An arginine on one of the target's strands lies beside a mostly nonpolar patch, which runs across to a helix bearing acidic side chains. The target is bacterial 2-amino-4-hydroxy-6-hydroxymethyldihydropteridine pyrophosphokinase, an enzyme of folate synthesis. All structures and binding outcomes here are predictions from a modelled interface, not measurements.

Target: MISREAGPQLAYLSIGSNLGDRLALCTEALAQLDATPGISVVRVSSFYETEPVDLRDQPWFLNAAVKIVTRLDPHALLDELQRIEALFGRDRRIPKGPRTLDLDLLLYGDRRASSPMLEVPHPRMHLRRFVLVPLSEIAADLRHPLLGRTIGELLDALPSRERVHPFRPPCEPAGEPPKKRQLSTCGG

Starting binder: MILTFRALSSPQESGEYVKRELKEELKEVGYKVEIEPLGYEMKGTQRIMLQIEQSNGKEHVLFLKANEDGEFEVDFDKLLKMLNQ

In silico complex, binder last:
Amino acid sequence: MISREAGPQLAYLSIGSNLGDRLALCTEALAQLDATPGISVVRVSSFYETEPVDLRDQPWFLNAAVKIVTRLDPHALLDELQRIEALFGRDRRIPKGPRTLDLDLLLYGDRRASSPMLEVPHPRMHLRRFVLVPLSEIAADLRHPLLGRTIGELLDALPSRERVHPFRPPCEPAGEPPKKRQLSTCGG
Amino acid sequence: MILTFRALSSPQESGEYVKRELKEELKEVGYKVEIEPLGYEMKGTQRIMLQIEQSNGKEHVLFLKANEDGEFEVDFDKLLKMLNQ
Repeated sequence: MISREAGPQLAYLSIGSNLGDRLALCTEALAQLDATPGISVVRVSSFYETEPVDLRDQPWFLNAAVKIVTRLDPHALLDELQRIEALFGRDRRIPKGPRTLDLDLLLYGDRRASSPMLEVPHPRMHLRRFVLVPLSEIAADLRHPLLGRTIGELLDALPSRERVHPFRPPCEPAGEPPKKRQLSTCGG
Repeated sequence: MILTFRALSSPQESGEYVKRELKEELKEVGYKVEIEPLGYEMKGTQRIMLQIEQSNGKEHVLFLKANEDGEFEVDFDKLLKMLNQ
């Protein structure tokens, strides 16, 4: 094994959280992912705020797309993603409530696999704006290995929805608006 | 070689301090460093997530954690190895 390119694979993940300090939880989860032997986080998209689909009265999600380099095979990678999800789901006082952290495998190189234990490309990624919007930010030109279209093309073909928008952190001023007398949407 | 730094999330004061310190240290070894505004301010966090882009197209994310004194330390030997792969 002497090739500099022979081992590592590019993989793309979706990360999301709708409980607690969502940005801090995603940041900590990505740090744990990067600290995992055989995994390096190399790119993270902006965060987006998205409305829950199934349970209407859950808090909104933060979602981002993540690019990693990994030497783990897809099954080992899935095991590590589950381990990290479990680290952030330890508070069990509210059983089956909102999810603290989701990590989903979207793409593993150009691999195509469909089995009970492994499904890449993710079977619904091309139908979800909360996946494609962040992913297009960091990988618009990447081709979907099954559908043959780029991530950007898949996003363009999806119907427009108003349920995914850039995350705006709470308005703690890092600086002032350009004009003091204008009313700003910041802080209402 | 040009490096572009963007703190994806950090406490604002600590993130600006760390970026400035990294810029000065990396300039000493021959990098030109460009710094972009903070992506997301996180008050109360003890973590910085820093995106680094090299002009040759390579990408990295550096995760930093505050020590017991609240200071962020960087292992510069590890950072340089990462940049030079």

Mutations are always in the binder, and each mutant is compared with the parent, the best design so far.

## Mutant 1

What happens when Met49 goes to Tyr and Phe63 to Leu?

Result: The modelled interface deteriorates sharply. In the parent, Met49 touches target Thr27, Leu30 and Phe47, while Phe63 covers target Leu30, Ala31, Asp34 and Val41. The mutant cannot be placed reliably, so the fault cannot be traced to either mutation.

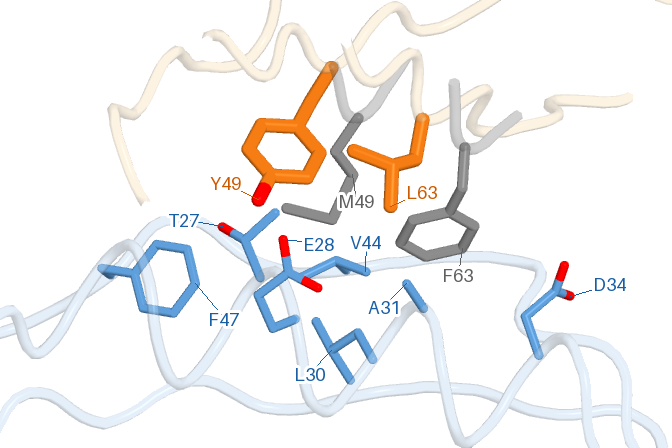
Met49 to Tyr and Phe63 to Leu, overlaid on the parent's pose near target Thr27, Leu30 and Phe47, with old side chains gray, new ones orange and target residues blue. Throughout, dashed lines are the polar contacts of just the one model drawn; some don't hold up in repeat predictions, and the text doesn't count them.

## Mutant 2

How do Glu41 to Leu and Val61 to Leu fare?

Result: Predicted binding is greatly reduced. Position 41 hardly meets the target either way. Leu61 adds target Val44 to valine's contacts with target Val41, Val42 and Arg43, but the binder shifts and Gln51 loses its hydrogen bond to the target's Val42 backbone. Leucine may be too bulky here.

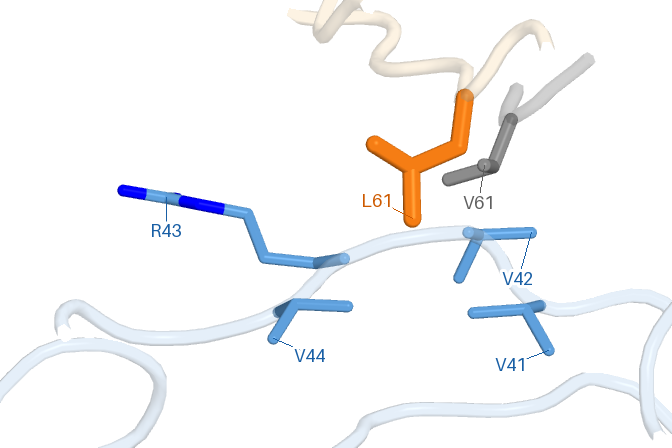
Val61 to Leu beside target Val41 through Val44.

## Mutant 3

What follows from Lys43 to Arg with Arg47 to Tyr?

Result: The mutant outperforms in silico and becomes the parent. Binder positions 43 and 47 give up salt bridges to target Glu172 and Glu28, respectively. However, the binder resettles, bringing its Leu38 against target Leu23 and Phe47. That nonpolar packing may outweigh the losses.

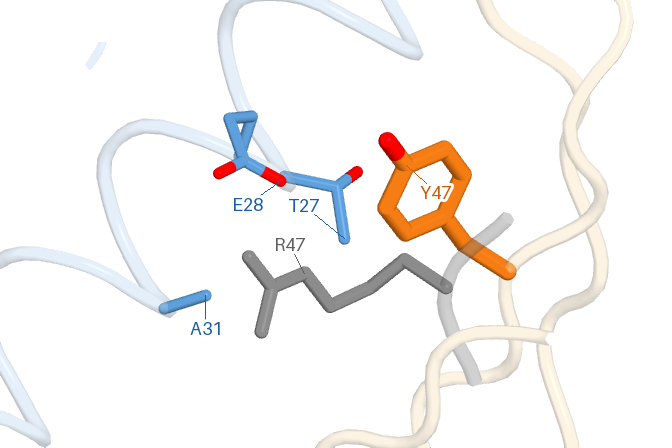
Arg47 to Tyr near target Thr27, Glu28 and Ala31.

## Mutant 4

What do Met42 to Phe and Gln51 to Asn do?

Result: Predicted binding is improved, and both mutations are kept. Phe42 lies on target Asp21 and Ala24, where methionine met Ala24 and Glu28. The shorter Asn51 retains the hydrogen bond to the target's Val44 backbone. Binder His60 now pairs backbone to backbone with target Val42, suggesting a closer fit between strands.

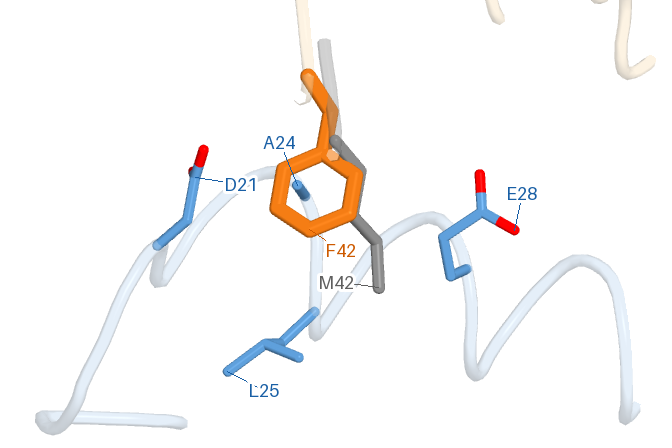
Met42 to Phe near target Asp21, Ala24 and Glu28.

## Mutant 5

What comes of Tyr40 to Met plus Glu59 to Asp?

Result: This mutant is predicted to bind much worse. Met40 preserves the packing but loses tyrosine's hydrogen bonds to target Thr27 and Glu28. Asp59 keeps the salt bridge to target Arg43 but, being shorter, misses target Lys67. Either loss could matter.

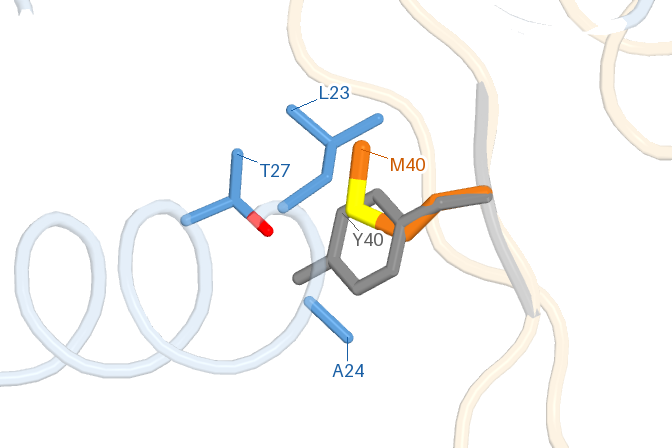
Tyr40 to Met by target Leu23, Ala24 and Thr27, with the parent overlaid on the new pose.

## Mutant 6

How does the interface respond to Tyr47 to Phe and Val61 to Ile?

Result: It deteriorates markedly in the model. Either ring at binder position 47 rests on target Glu28. Ile61, like leucine earlier, reaches target Val44, while binder Phe63 comes away from target Val41. Crowding at position 61 is again plausible.

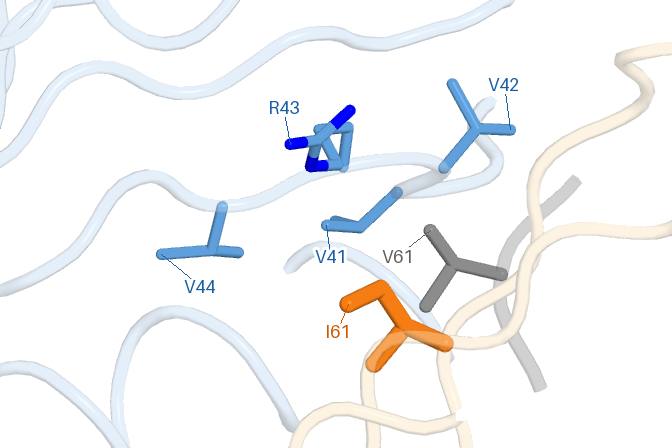
Val61 to Ile beside target Val41 through Val44.

## Mutant 7

What is the effect of Gln12 to Ser with Asn51 to Tyr?

Result: Predicted binding is strongly reduced. Ser12 loses glutamine's contact with target Cys186. Tyr51 leans on target Arg43 instead of bonding to the target's Val44 backbone, and binder His60's backbone pairing disappears. The large ring may hold the strands apart.

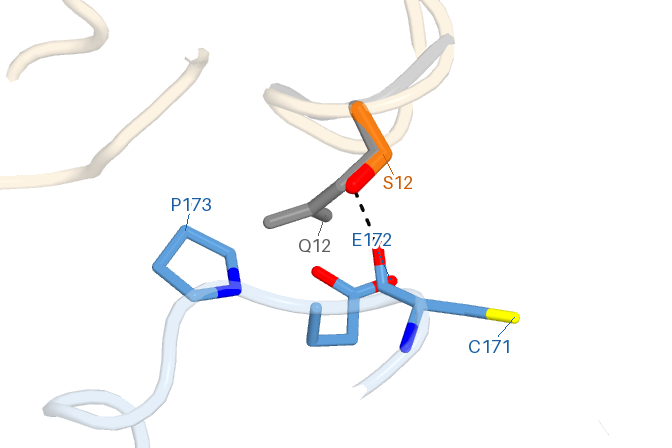
Gln12 to Ser near target Cys171, Glu172 and Pro173, with the parent overlaid on the new pose.

## Mutant 8

What does Gly39 to Trp do alone?

Result: The mutant underperforms badly in silico. Glycine makes no lasting target contact, whereas tryptophan touches target Pro169 and the pose moves. The added bulk may disturb the strand carrying binder Leu38 and Tyr40.

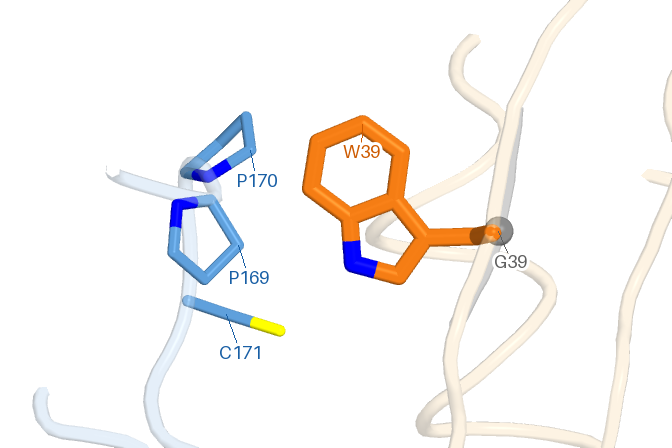
Gly39 to Trp near target Pro169 and Pro170, with the parent overlaid on the new pose.

## Mutant 9

Does Phe42 to Tyr make a difference?

Result: Predicted binding is essentially unchanged, so Phe42 stays. The ring remains on target Ala24 and trades target Asp21 for Glu28. This partly polar spot appears to accept either aromatic.

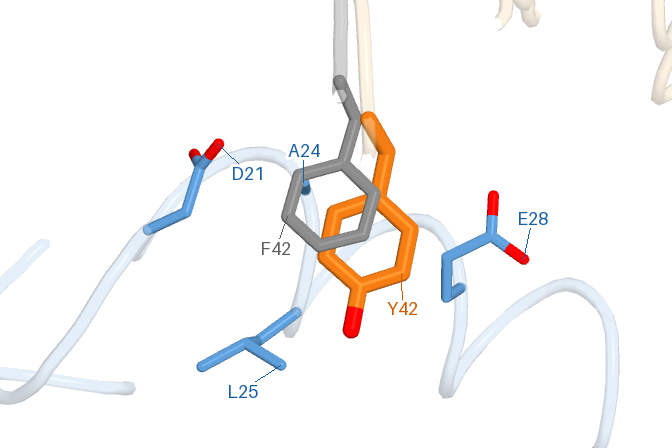
Phe42 to Tyr near target Asp21, Ala24 and Glu28.

## Mutant 10

How do Glu41 to Asn and Glu59 to Ile compare with the parent?

Result: The pair is predicted to bind far worse. Position 41 still only grazes the target. Uncharged Ile59 touches target Arg43 but forfeits the salt bridges to it and to target Lys67. The strand hydrogen bonds from binder Asn51 and His60 also vanish, suggesting that glutamate helps position this edge.

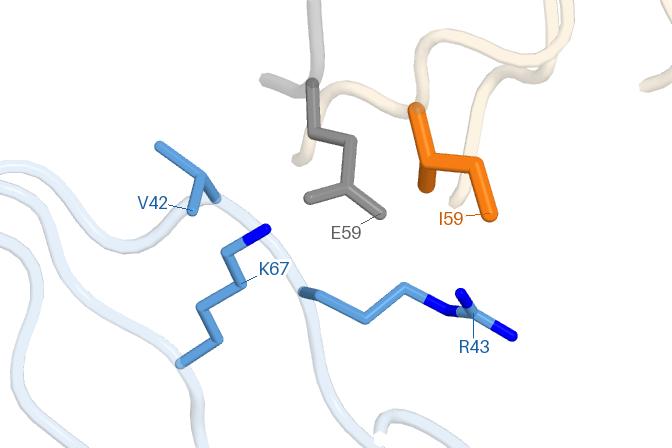
Glu59 to Ile near target Val42, Arg43 and Lys67.

## Mutant 11

What about Gly39 to Pro?

Result: The modelled interface deteriorates severely. Neither residue holds a target contact, but the binder moves and its Tyr40 loses the hydrogen bond to target Glu28. Taken with tryptophan, this suggests the strand needs glycine's small size or flexibility.

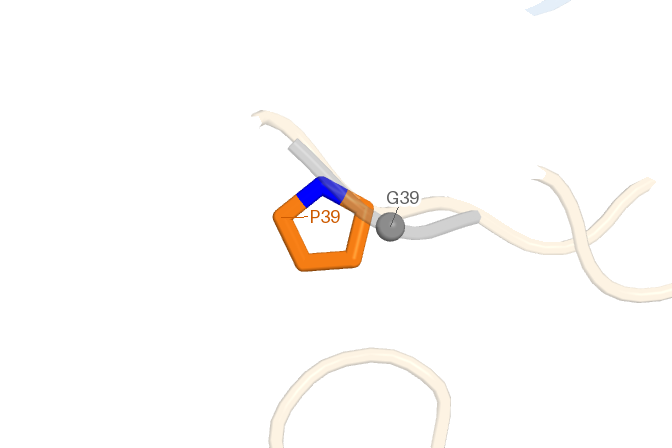
Gly39 to Pro, with no target residue close enough to show.

## Mutant 12

What happens with Tyr47 to Arg?

Result: The mutant is predicted to bind better and becomes the parent. Arginine restores the salt bridge to target Glu28, where tyrosine only packed. Binder Met49 regains target Thr27 as Tyr40 loses its hydrogen bond there. Charge pairing probably explains the gain, and hints that mutant 3 advanced despite its tyrosine.

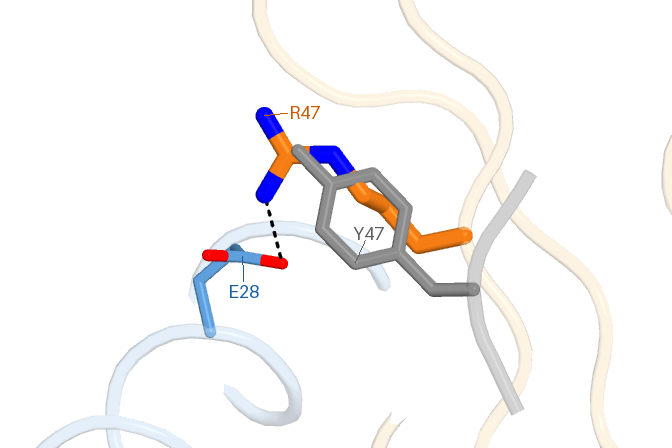
Tyr47 to Arg beside target Glu28.

## Mutant 13

Do Thr4 to Ile and Glu41 to Tyr matter?

Result: The mutant ties with the parent in silico and is not kept. Position 4 stays off the target, and position 41 merely brushes target Asp21 and Ala24. This tolerance points toward the accompanying mutations as the trouble in mutants 2 and 10.

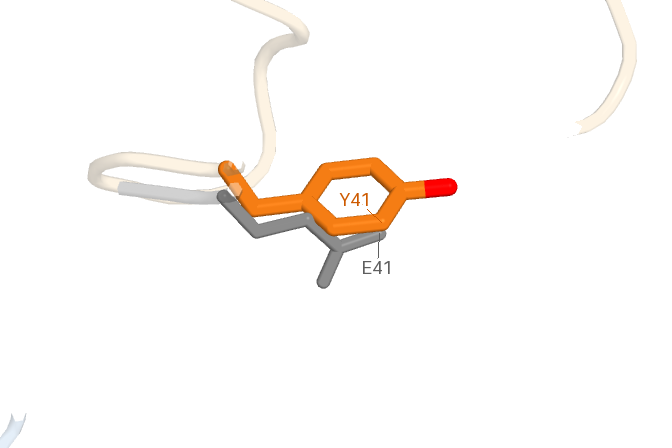
Glu41 to Tyr, with no target residue close enough to show.

## Mutant 14

What do Glu59 to Phe and Val61 to Leu do together?

Result: Predicted binding is heavily reduced. Phe59 cannot form salt bridges with target Arg43 and Lys67, and Leu61 trades target Arg43 for Val44. Binder Asn51 and His60 lose their strand hydrogen bonds, consistent with a dislodged edge.

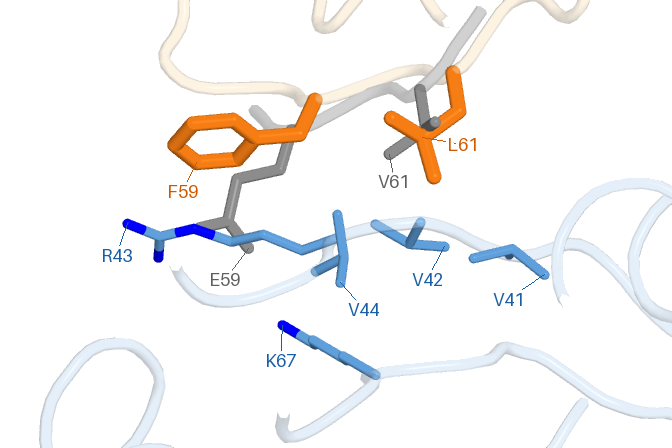
Glu59 to Phe and Val61 to Leu near target Val41 through Val44 and Lys67.

## Mutant 15

What does Glu24 to Ala change?

Result: The modelled interface is about as good as before, and the parent stands. The pose shifts, but neither side chain on this binder helix engages the target consistently.

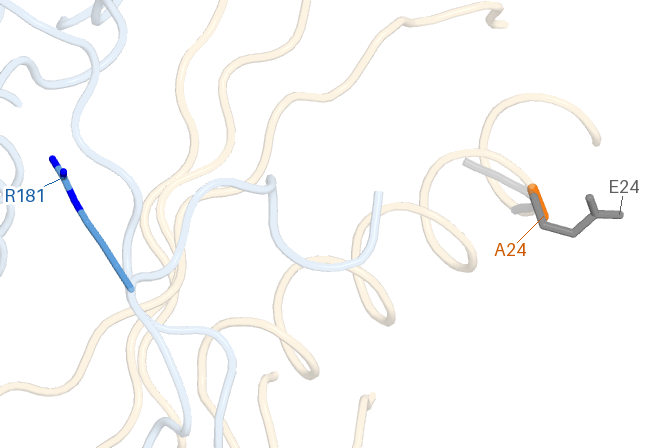
Glu24 to Ala near target Arg181.

## Mutant 16

How do Tyr17 to Phe and Glu24 to Phe perform?

Result: Predicted binding is again roughly unchanged, and neither is adopted. Both helix positions lack steady target contacts before and after, so the new nonpolar surface presumably has nothing to bury against.

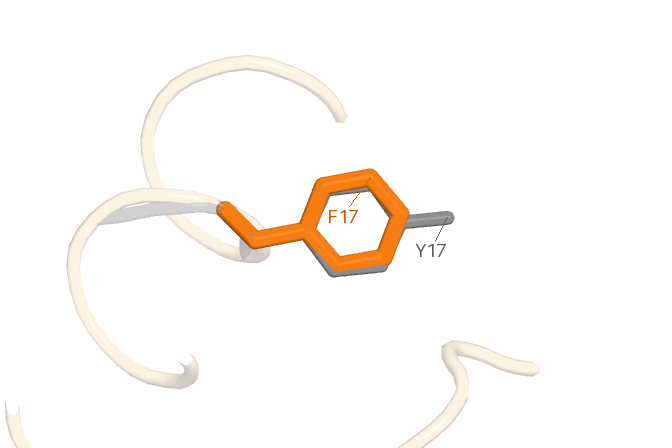
Tyr17 to Phe, with the parent overlaid on the new pose and no target residue close enough to show.

## Mutant 17

What follows from Glu59 to Phe with Phe63 to His?

Result: The mutant underperforms in silico. Phe59 again sacrifices the salt bridges. His63 keeps target Leu30 and Ala31 and hydrogen-bonds to target Asp34, but loses target Val41. The new bond apparently cannot offset these losses.

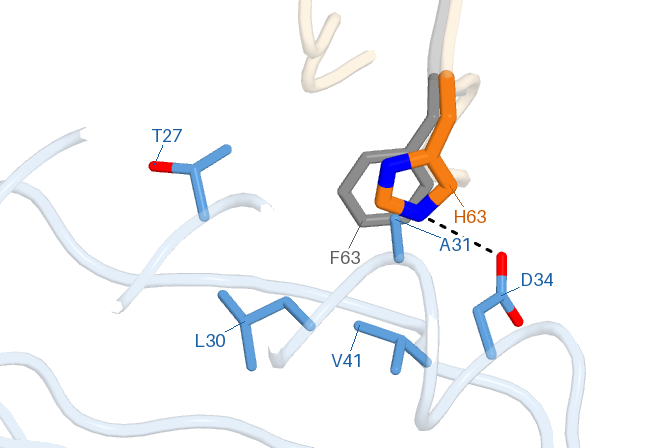
Phe63 to His near target Leu30, Ala31, Asp34 and Val41.

## What this target wants

Mutant 12 is the best overall and is predicted to bind far better than the start. It carries Met42 to Phe, Lys43 to Arg and Gln51 to Asn, with Arg47 restored.

Final binder: MILTFRALSSPQESGEYVKRELKEELKEVGYKVEIEPLGYEFRGTQRIMLNIEQSNGKEHVLFLKANEDGEFEVDFDKLLKMLNQ

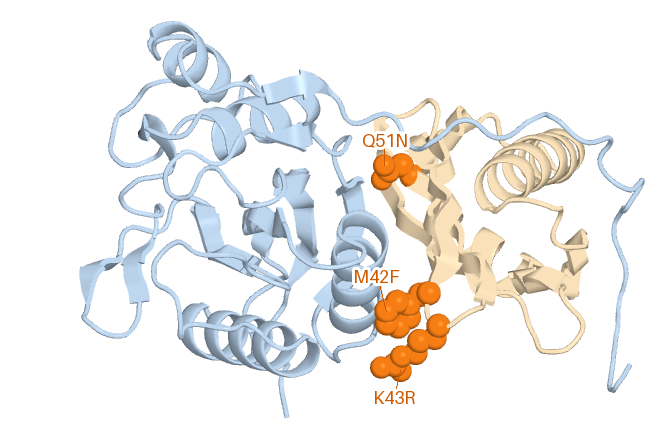
The final complex, with the target pale blue, the binder pale orange and side chains that differ from the start as orange spheres.

The predictions favor a nonpolar centre: binder Leu38 on target Leu23 and Phe47, Met49 on target Thr27 and Val44, Phe63 on target Leu30, Ala31 and Val41, and a compact Val61 on target Val41 through Arg43. Aromatic rings at binder positions 40 and 42 cover target Ala24, with Tyr40 also hydrogen-bonding to target Glu28.

Around that centre, they favor complementary charges, with binder Arg47 facing target Glu28 and Glu59 spanning target Arg43 and Lys67. A small polar Asn51 and the His60 backbone fasten the binder to the target's strand.

They disfavor replacing binder Gly39 with tryptophan or proline. Enlarging Val61, shortening or neutralizing Glu59, and putting a ring at position 51 also look unfavorable, though these were tested only alongside other mutations. The changes tried at binder positions 4, 17, 24 and 41 offer no predicted gain.